Biochemist: The target is barstar from *Micromonospora*, a member of the family known for inhibiting the ribonuclease barnase. The binder is a 71-residue minibinder.
Target sequence: MTEWRDATAFYLASGADDDEQWLRGLSSRIDLRSDRLVFDEHSSMLNCEWAGLDCRAQLTSGPTGTTLIISYFARDFREHVAAESERWRDFCRLFARACLELDPAVAVALGTISDDVLSDVRDFDSLVAEGNAAGLQDRWHALLYLSPALAQSAEPSRATAPLARLLPNGGRVSWDWRYDDFPE
Starting binder sequence: KEKTPEQKAEERIMKQMKALINNEDLIREFHKLAVKYRKKNPGIPEEEFINKAVELLKEFKKKHGIPVIED

This is the structural model for those sequences.
Amino acid sequence: MTEWRDATAFYLASGADDDEQWLRGLSSRIDLRSDRLVFDEHSSMLNCEWAGLDCRAQLTSGPTGTTLIISYFARDFREHVAAESERWRDFCRLFARACLELDPAVAVALGTISDDVLSDVRDFDSLVAEGNAAGLQDRWHALLYLSPALAQSAEPSRATAPLARLLPNGGRVSWDWRYDDFPE
Amino acid sequence: KEKTPEQKAEERIMKQMKALINNEDLIREFHKLAVKYRKKNPGIPEEEFINKAVELLKEFKKKHGIPVIED
Repeated sequence: MTEWRDATAFYLASGADDDEQWLRGLSSRIDLRSDRLVFDEHSSMLNCEWAGLDCRAQLTSGPTGTTLIISYFARDFREHVAAESERWRDFCRLFARACLELDPAVAVALGTISDDVLSDVRDFDSLVAEGNAAGLQDRWHALLYLSPALAQSAEPSRATAPLARLLPNGGRVSWDWRYDDFPE
Repeated sequence: KEKTPEQKAEERIMKQMKALINNEDLIREFHKLAVKYRKKNPGIPEEEFINKAVELLKEFKKKHGIPVIED
């Protein structure tokens, strides 16, 4: 039986000297359950709960410096978050708060079924490095966040323009037709 | 390297969606239909949902006089 995963990635500017310290610090910055944090020294991943999902969080080098990847089972996301309107809206709010707090160049909830989420995340790397907002918008995703700078320089795709909102910082979030509207 | 059934379904719906790319009002209307269907069918497997969405999109196109693209 194949175990399929999904992920949310944040393309950050700065690196971390100590992955465990940085990842544990997320509990005070984004809405991780503070009483459920378990760092695995062998994988350098933080087992955590985010958005009601059993997750693994990790840092890897990326095109803007450091990429934070929060992965979870694809089935859990689809059946317990994406398919239920209230749970979807809560996920969207947590995604937005994480974007506002972490201030990434790009963030993406993949909305995928993957046997290698690192590879799927890395498929975005060249587009992020180039600041190619149109290319990012054309890639399959559940949610896509563009920083204020990228959002200002980008023309909305006609396919995504009606399914997008500006955040208070001037960043833009867009969502795929498969999902309910991003909450106001 | 063989695509999963879900990946194949994703390609089918994206192909059909290209025909709507120039009409934001139609995109919004189809989005409402798709979301309504998912809400009525909680827990539906993603492949099944996407395949049904292809069917809904083809019917939507016929209603609005838009040519249906060959699968």
How does the starting design sit?

Structural biologist: Everything here, structures and outcomes alike, is computed from models and interface scores; nothing has been measured. In the predicted pose, three binder helices surround the target's W177. Helix 1 also reaches W140 and I113. Helix 2 runs along P162 and on to Y179 and D180, where H31 hydrogen-bonds to the backbone of Y179 and K39 forms a salt bridge with D180. On helix 3, E46 pairs with the target's R178 and F49 lies against W177.

Biochemist: Take I21T+F49P first. I21 is in a loop against the target's A159, and F49 is in helix 3, against W177 and R178.

Structural biologist: Predicted binding is reduced, so the starting design remains the parent sequence. The variant's placement is too uncertain to read new contacts. A likely factor is proline's poor fit within a helix, along with the loss of an aromatic ring beside W177, but I21T could contribute too.

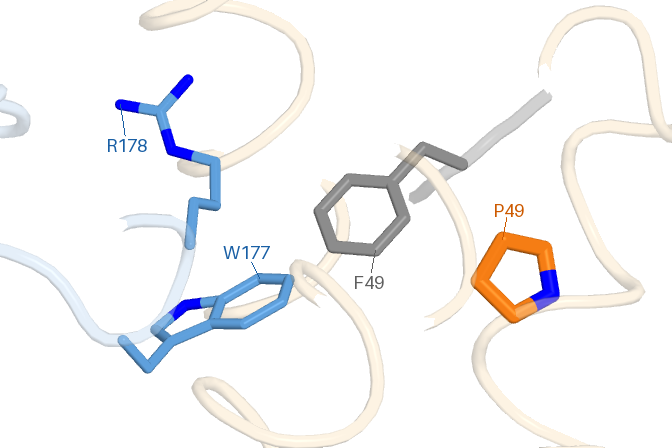
F49P beside the target's W177 and R178, with the old side chain gray, the new one orange and the target's residues blue. Throughout, dashed lines are the polar contacts of just the one model drawn; the discussion ignores those that don't recur across predictions.

Biochemist: What does A53G do? A53 is a helix 3 residue touching the target's W177.

Structural biologist: Predicted binding is improved, and A53G joins the parent sequence. G53 makes only marginal contact with W177, while the neighboring I50 now reaches the target's R178. N22 loses its hydrogen bond to R158. Perhaps the smaller residue lets helix 3 settle more favorably against the tryptophan.

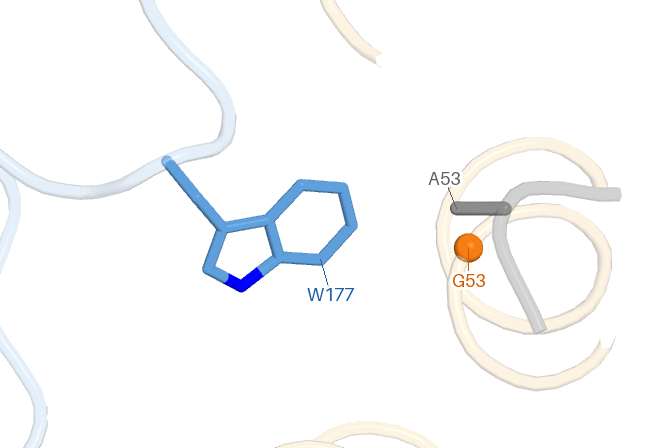
A53G beside the target's W177.

Biochemist: Now I21V, a slightly smaller greasy residue in the loop, where I21 lies against the target's R158.

Structural biologist: Predicted binding is essentially unchanged, and the parent sequence keeps I21. V21 still rests on R158 and also touches A159, though T4 gives up its contact with the target's W4 in this model. Valine and isoleucine are so alike that a small effect is unsurprising.

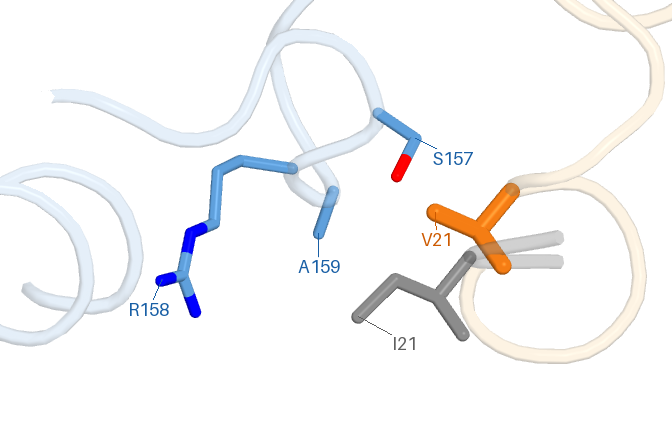
I21V beside the target's S157, R158 and A159.

Biochemist: Consider E6D+F30M. In the parent sequence, E6 on helix 1 has a salt bridge with the target's R78 and touches I113, while F30 on helix 2 lies on W177.

Structural biologist: Predicted binding is strongly reduced, and neither change is kept. No reliable pose emerges, so the new contacts are unknown. Aspartate keeps the charge but is shorter, and methionine lacks the aromatic ring; either could weaken its contact, and the pair can't be separated.

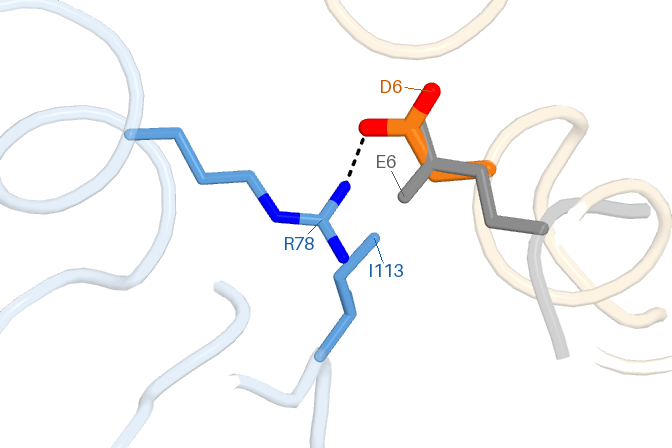
E6D beside the target's R78 and I113.

Biochemist: What about N22D+G53A? N22 has no lasting target contact now, and G53 only grazes W177.

Structural biologist: Predicted binding is reduced, so N22 and G53 stay. The model doesn't place this variant dependably. G53A restores the starting alanine, so the result agrees with the gain from A53G, although N22D may share the blame: it puts a negative charge in the loop.

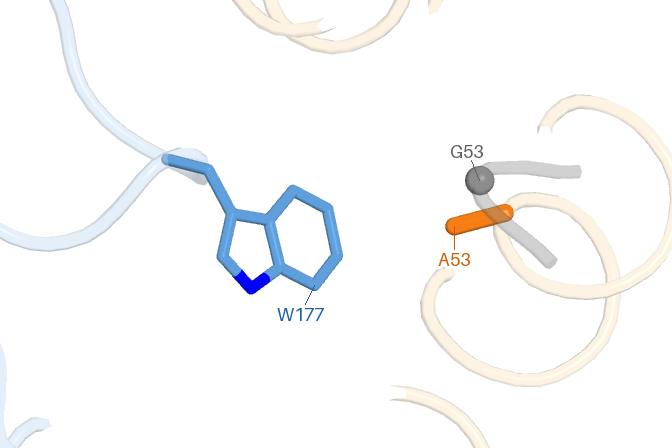
G53A beside the target's W177.

Biochemist: E24R+R28K alters two charged residues on helix 2, both lying against the target's P162. R28 also hydrogen-bonds to that proline's backbone.

Structural biologist: Predicted binding is about the same, and the parent sequence stands. Both new side chains still cover P162, but the hydrogen bond from position 28 is gone. Proline has no charge to match, which may be why swapping an acid for a base at 24 costs so little here.

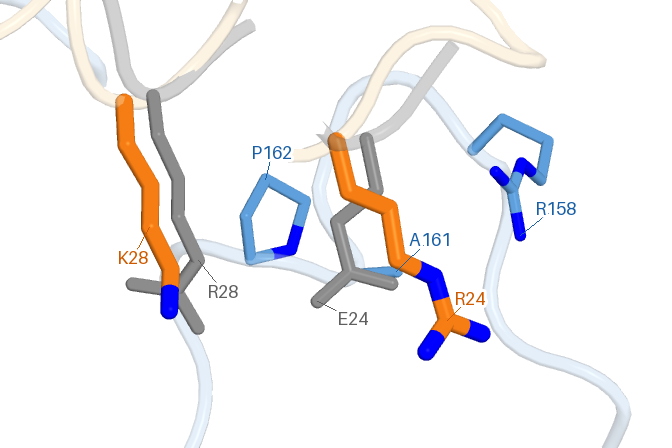
E24R and R28K beside the target's R158, A161 and P162.

Biochemist: Next is I21A+D25P. I21 touches the target's R158; D25, near the start of helix 2, touches nothing steadily.

Structural biologist: Predicted binding is improved, and both changes enter the parent sequence. Oddly, A21 loses the steady contact with R158 and P25 makes none. M14 gains contacts with the target's D138 and R139. Proline is often tolerated near a helix start, but the contacts don't show which change helps.

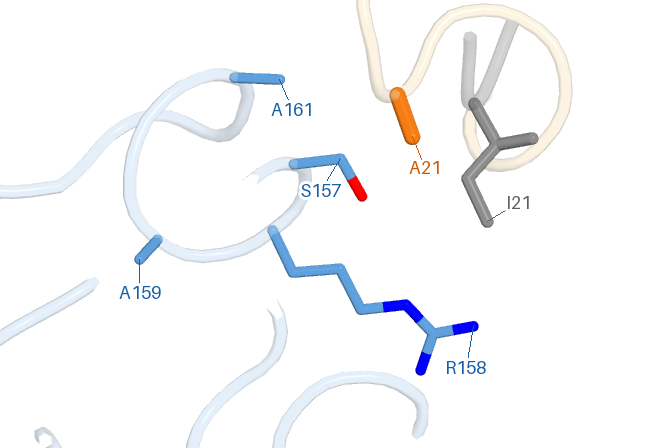
I21A beside the target's S157, R158, A159 and A161.

Biochemist: Then A34G+F49P. A34 on helix 2 and F49 on helix 3 both touch the target's W177, and F49 also touches R178.

Structural biologist: Predicted binding is strongly reduced, so A34 and F49 remain. The pose is again too uncertain to interpret. Both changes strip nonpolar surface from around W177, and both glycine and proline tend to destabilize helices, so either could be responsible.

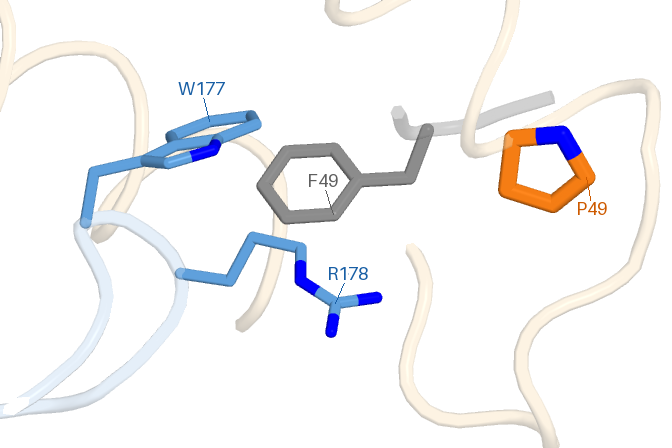
F49P beside the target's W177 and R178.

Biochemist: How does M14R+E47D fare? M14 on helix 1 rests on the target's D138, R139 and W140. E47 on helix 3 has no steady contact.

Structural biologist: Predicted binding is improved, and the parent sequence now carries both. R14 exchanges M14's packing for a hydrogen bond to the backbone of D138, and its positive charge plausibly suits that acidic neighbor. T4, E6 and Q7 also gain contacts around the target's W4 and I113. D47 still touches nothing, though its contribution isn't isolated.

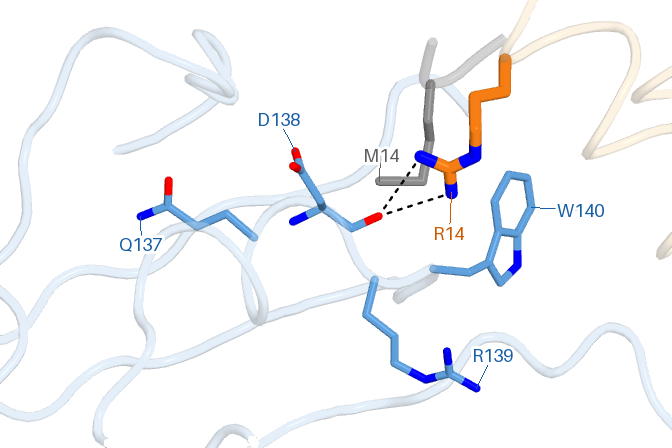
M14R beside the target's Q137, D138, R139 and W140.

Biochemist: H31I is a single change. H31 on helix 2 touches the target's L163, W177 and D180, and hydrogen-bonds to the backbone of Y179.

Structural biologist: Predicted binding is strongly reduced, and H31 stays. The variant has no trustworthy pose, but isoleucine's side chain can't hydrogen-bond, so the link to Y179 can't be kept. A greasy residue is also a poor neighbor for the charged D180. With no companion change, the loss belongs to this position.

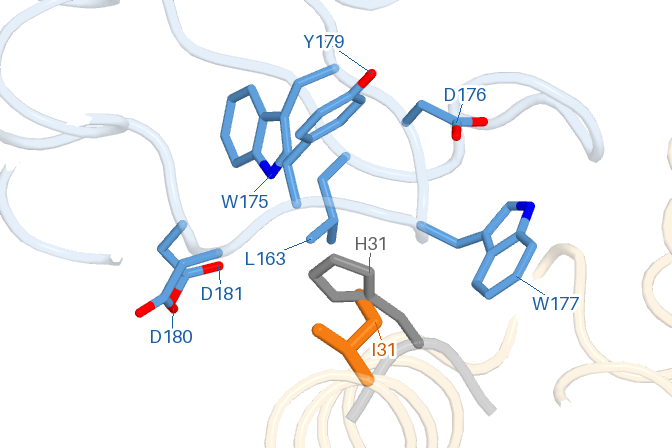
H31I beside the target's L163, W175, D176, W177, Y179, D180 and D181.

Biochemist: E10Y+E46W puts two aromatics in place of acids. E10 touches the target's I113 and W140; E46 touches R78 and has a salt bridge with R178.

Structural biologist: Predicted binding is strongly reduced, and both glutamates are retained. Y10 does gain a hydrogen bond to the target's D176, and W46 spreads over R78, A82 and Y179. But W46 has no charge to pair with R178, and contacts from T4, E6 and Q7 disappear. The lost salt bridge is a plausible cause, not a proven one.

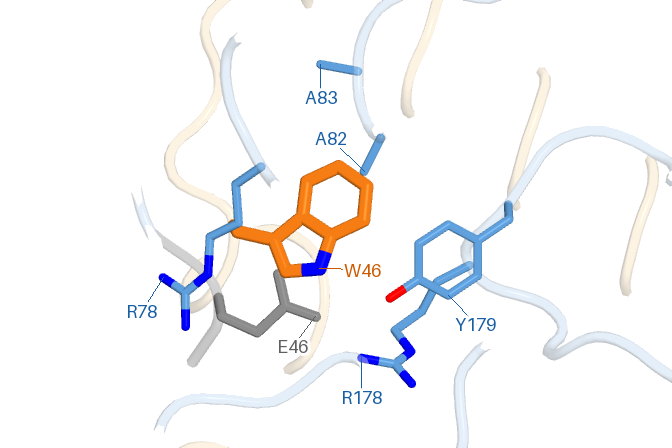
E46W beside the target's R78, A82, A83, R178 and Y179.

Biochemist: A19S+F60L lies away from the interface, on helices 1 and 3. Does it matter?

Structural biologist: Predicted binding is improved, and both changes join the parent sequence. Neither position touches the target before or after. H31 gains a contact with the target's D181, while R38 loses its hydrogen bond to the backbone of R178. Those contacts don't explain the gain.

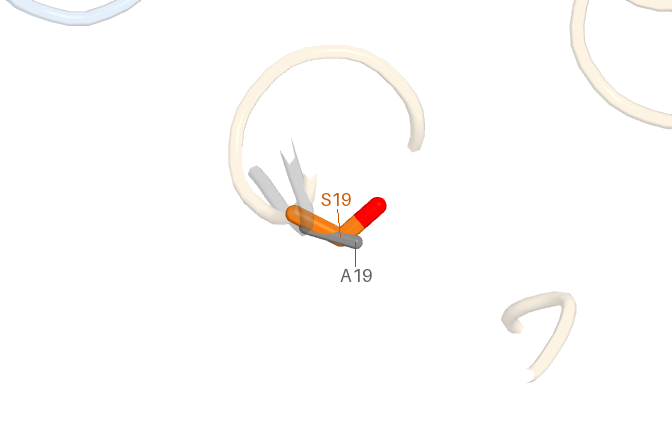
A19S, with no target residue close enough to be drawn.

Biochemist: I27K+A34S makes two helix 2 positions more polar. I27 lies on the target's P162, and A34 on W177.

Structural biologist: Predicted binding is strongly reduced, and the parent sequence is unchanged. K27 and S34 keep those same contacts, so the contact list alone hides the problem. Polar groups may simply suit these nonpolar spots less well. Contacts from T4, E6 and E10 near W4 and I113 are also lost.

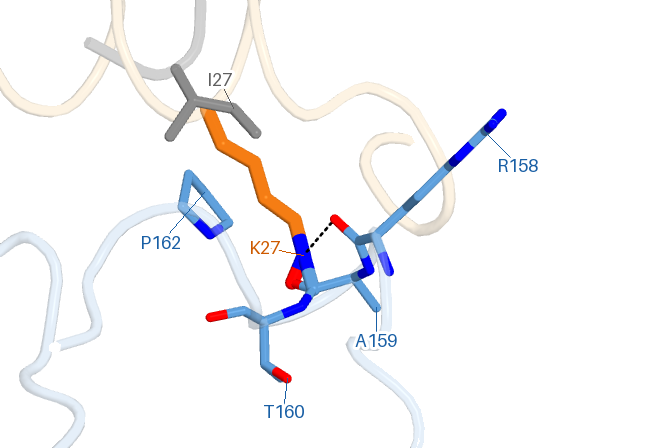
I27K beside the target's R158, A159, T160 and P162.

Biochemist: With G43A+F49P, G43 is a loop residue just brushing the target's E79, and F49 again sits on W177 and R178.

Structural biologist: Predicted binding is strongly reduced, so G43 and F49 stay. P49 scarcely meets W177 and loses R178, consistent with the missing aromatic ring. A43 has no steady contact, and T4 and E6 lose their hold on W4. G43A could still contribute.

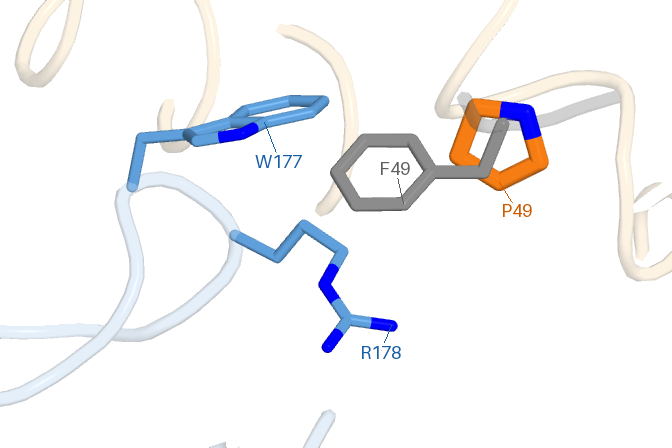
F49P beside the target's W177 and R178.

Biochemist: E10P+M17I is on helix 1. E10 touches the target's I113 and W140, and M17 only skims A159.

Structural biologist: Predicted binding is strongly reduced, and neither change is adopted. I17 actually gains contact with A159 and W177, but P10 keeps only W140. T4, E6 and E46 lose contacts as well. A proline within helix 1 may disturb it, though M17I isn't ruled out.

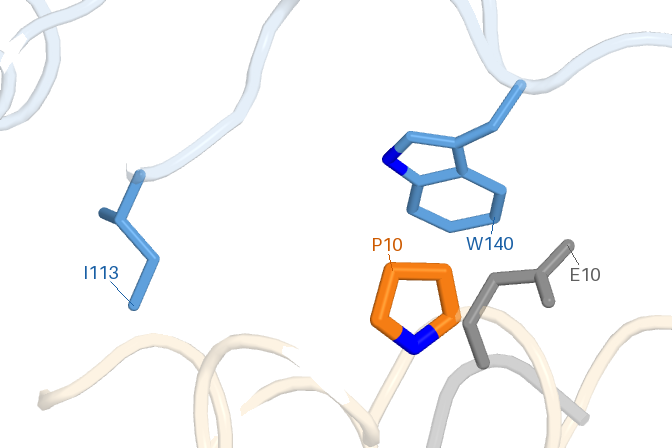
E10P beside the target's I113 and W140.

Biochemist: And E6V+M17Y? E6 now touches the target's W4 and I113; M17 still only skims A159.

Structural biologist: Predicted binding is strongly reduced, so E6 and M17 stay. The variant can't be placed with confidence. Valine removes the negative charge at position 6 and tyrosine adds bulk at 17; the model can't say which matters more.

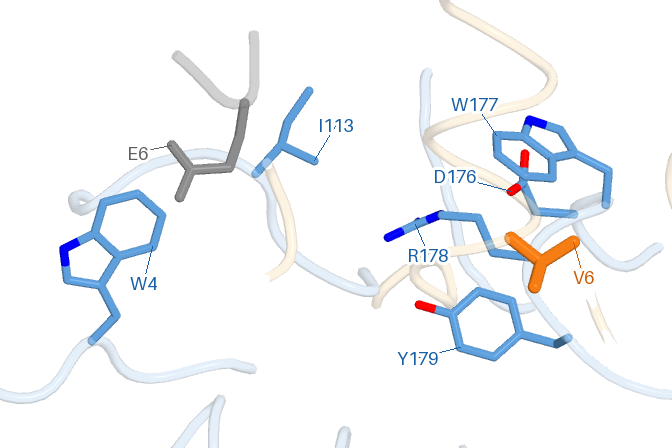
E6V beside the target's W4, I113, D176, W177, R178 and Y179.

Biochemist: So which sequence comes out best?

Structural biologist: It is the parent sequence that gained A19S+F60L. It carries M14R, A19S, I21A, D25P, E47D, A53G and F60L, and its predicted binding is far better than the starting design's.
Final binder sequence: KEKTPEQKAEERIRKQMKSLANNEPLIREFHKLAVKYRKKNPGIPEDEFINKGVELLKELKKKHGIPVIED

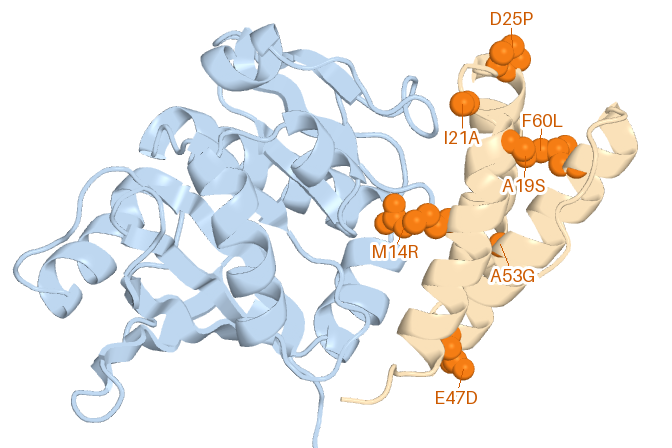
The whole final complex, with the target pale blue, the binder pale orange and the side chains that differ from the start as orange spheres.

Biochemist: What does this target want from a binder?

Structural biologist: The predictions favor a nonpolar, partly aromatic surface around the target's W177, supplied by I13, F30, A34, F49 and I50. F49P accompanies a loss in all three variants containing it, though never alone. Position 53 favors glycine over alanine.

H31 has the clearest support: it combines contact with W177 and a hydrogen bond to Y179's backbone, and isoleucine fails there. Nearby, K39 matches the acidic D180. E46 offers negative charge to R78 and R178, so an acid looks sensible there. R14 suits the area around D138.

At the W4 and I113 edge, keeping T4, E6, Q7 and E10 looks prudent, since every change tried at 6 or 10 came with a large loss, always alongside another change. Against P162, I27 is best left greasy, while 24 and 28 tolerate different charged residues. Position 21 accepts valine, and alanine as part of an improving pair.

Avoid proline inside helices 1 and 3, even though D25P is acceptable near the start of helix 2. And don't judge by contact counts alone: some losing variants gain contacts, and A19S+F60L helps without touching the target.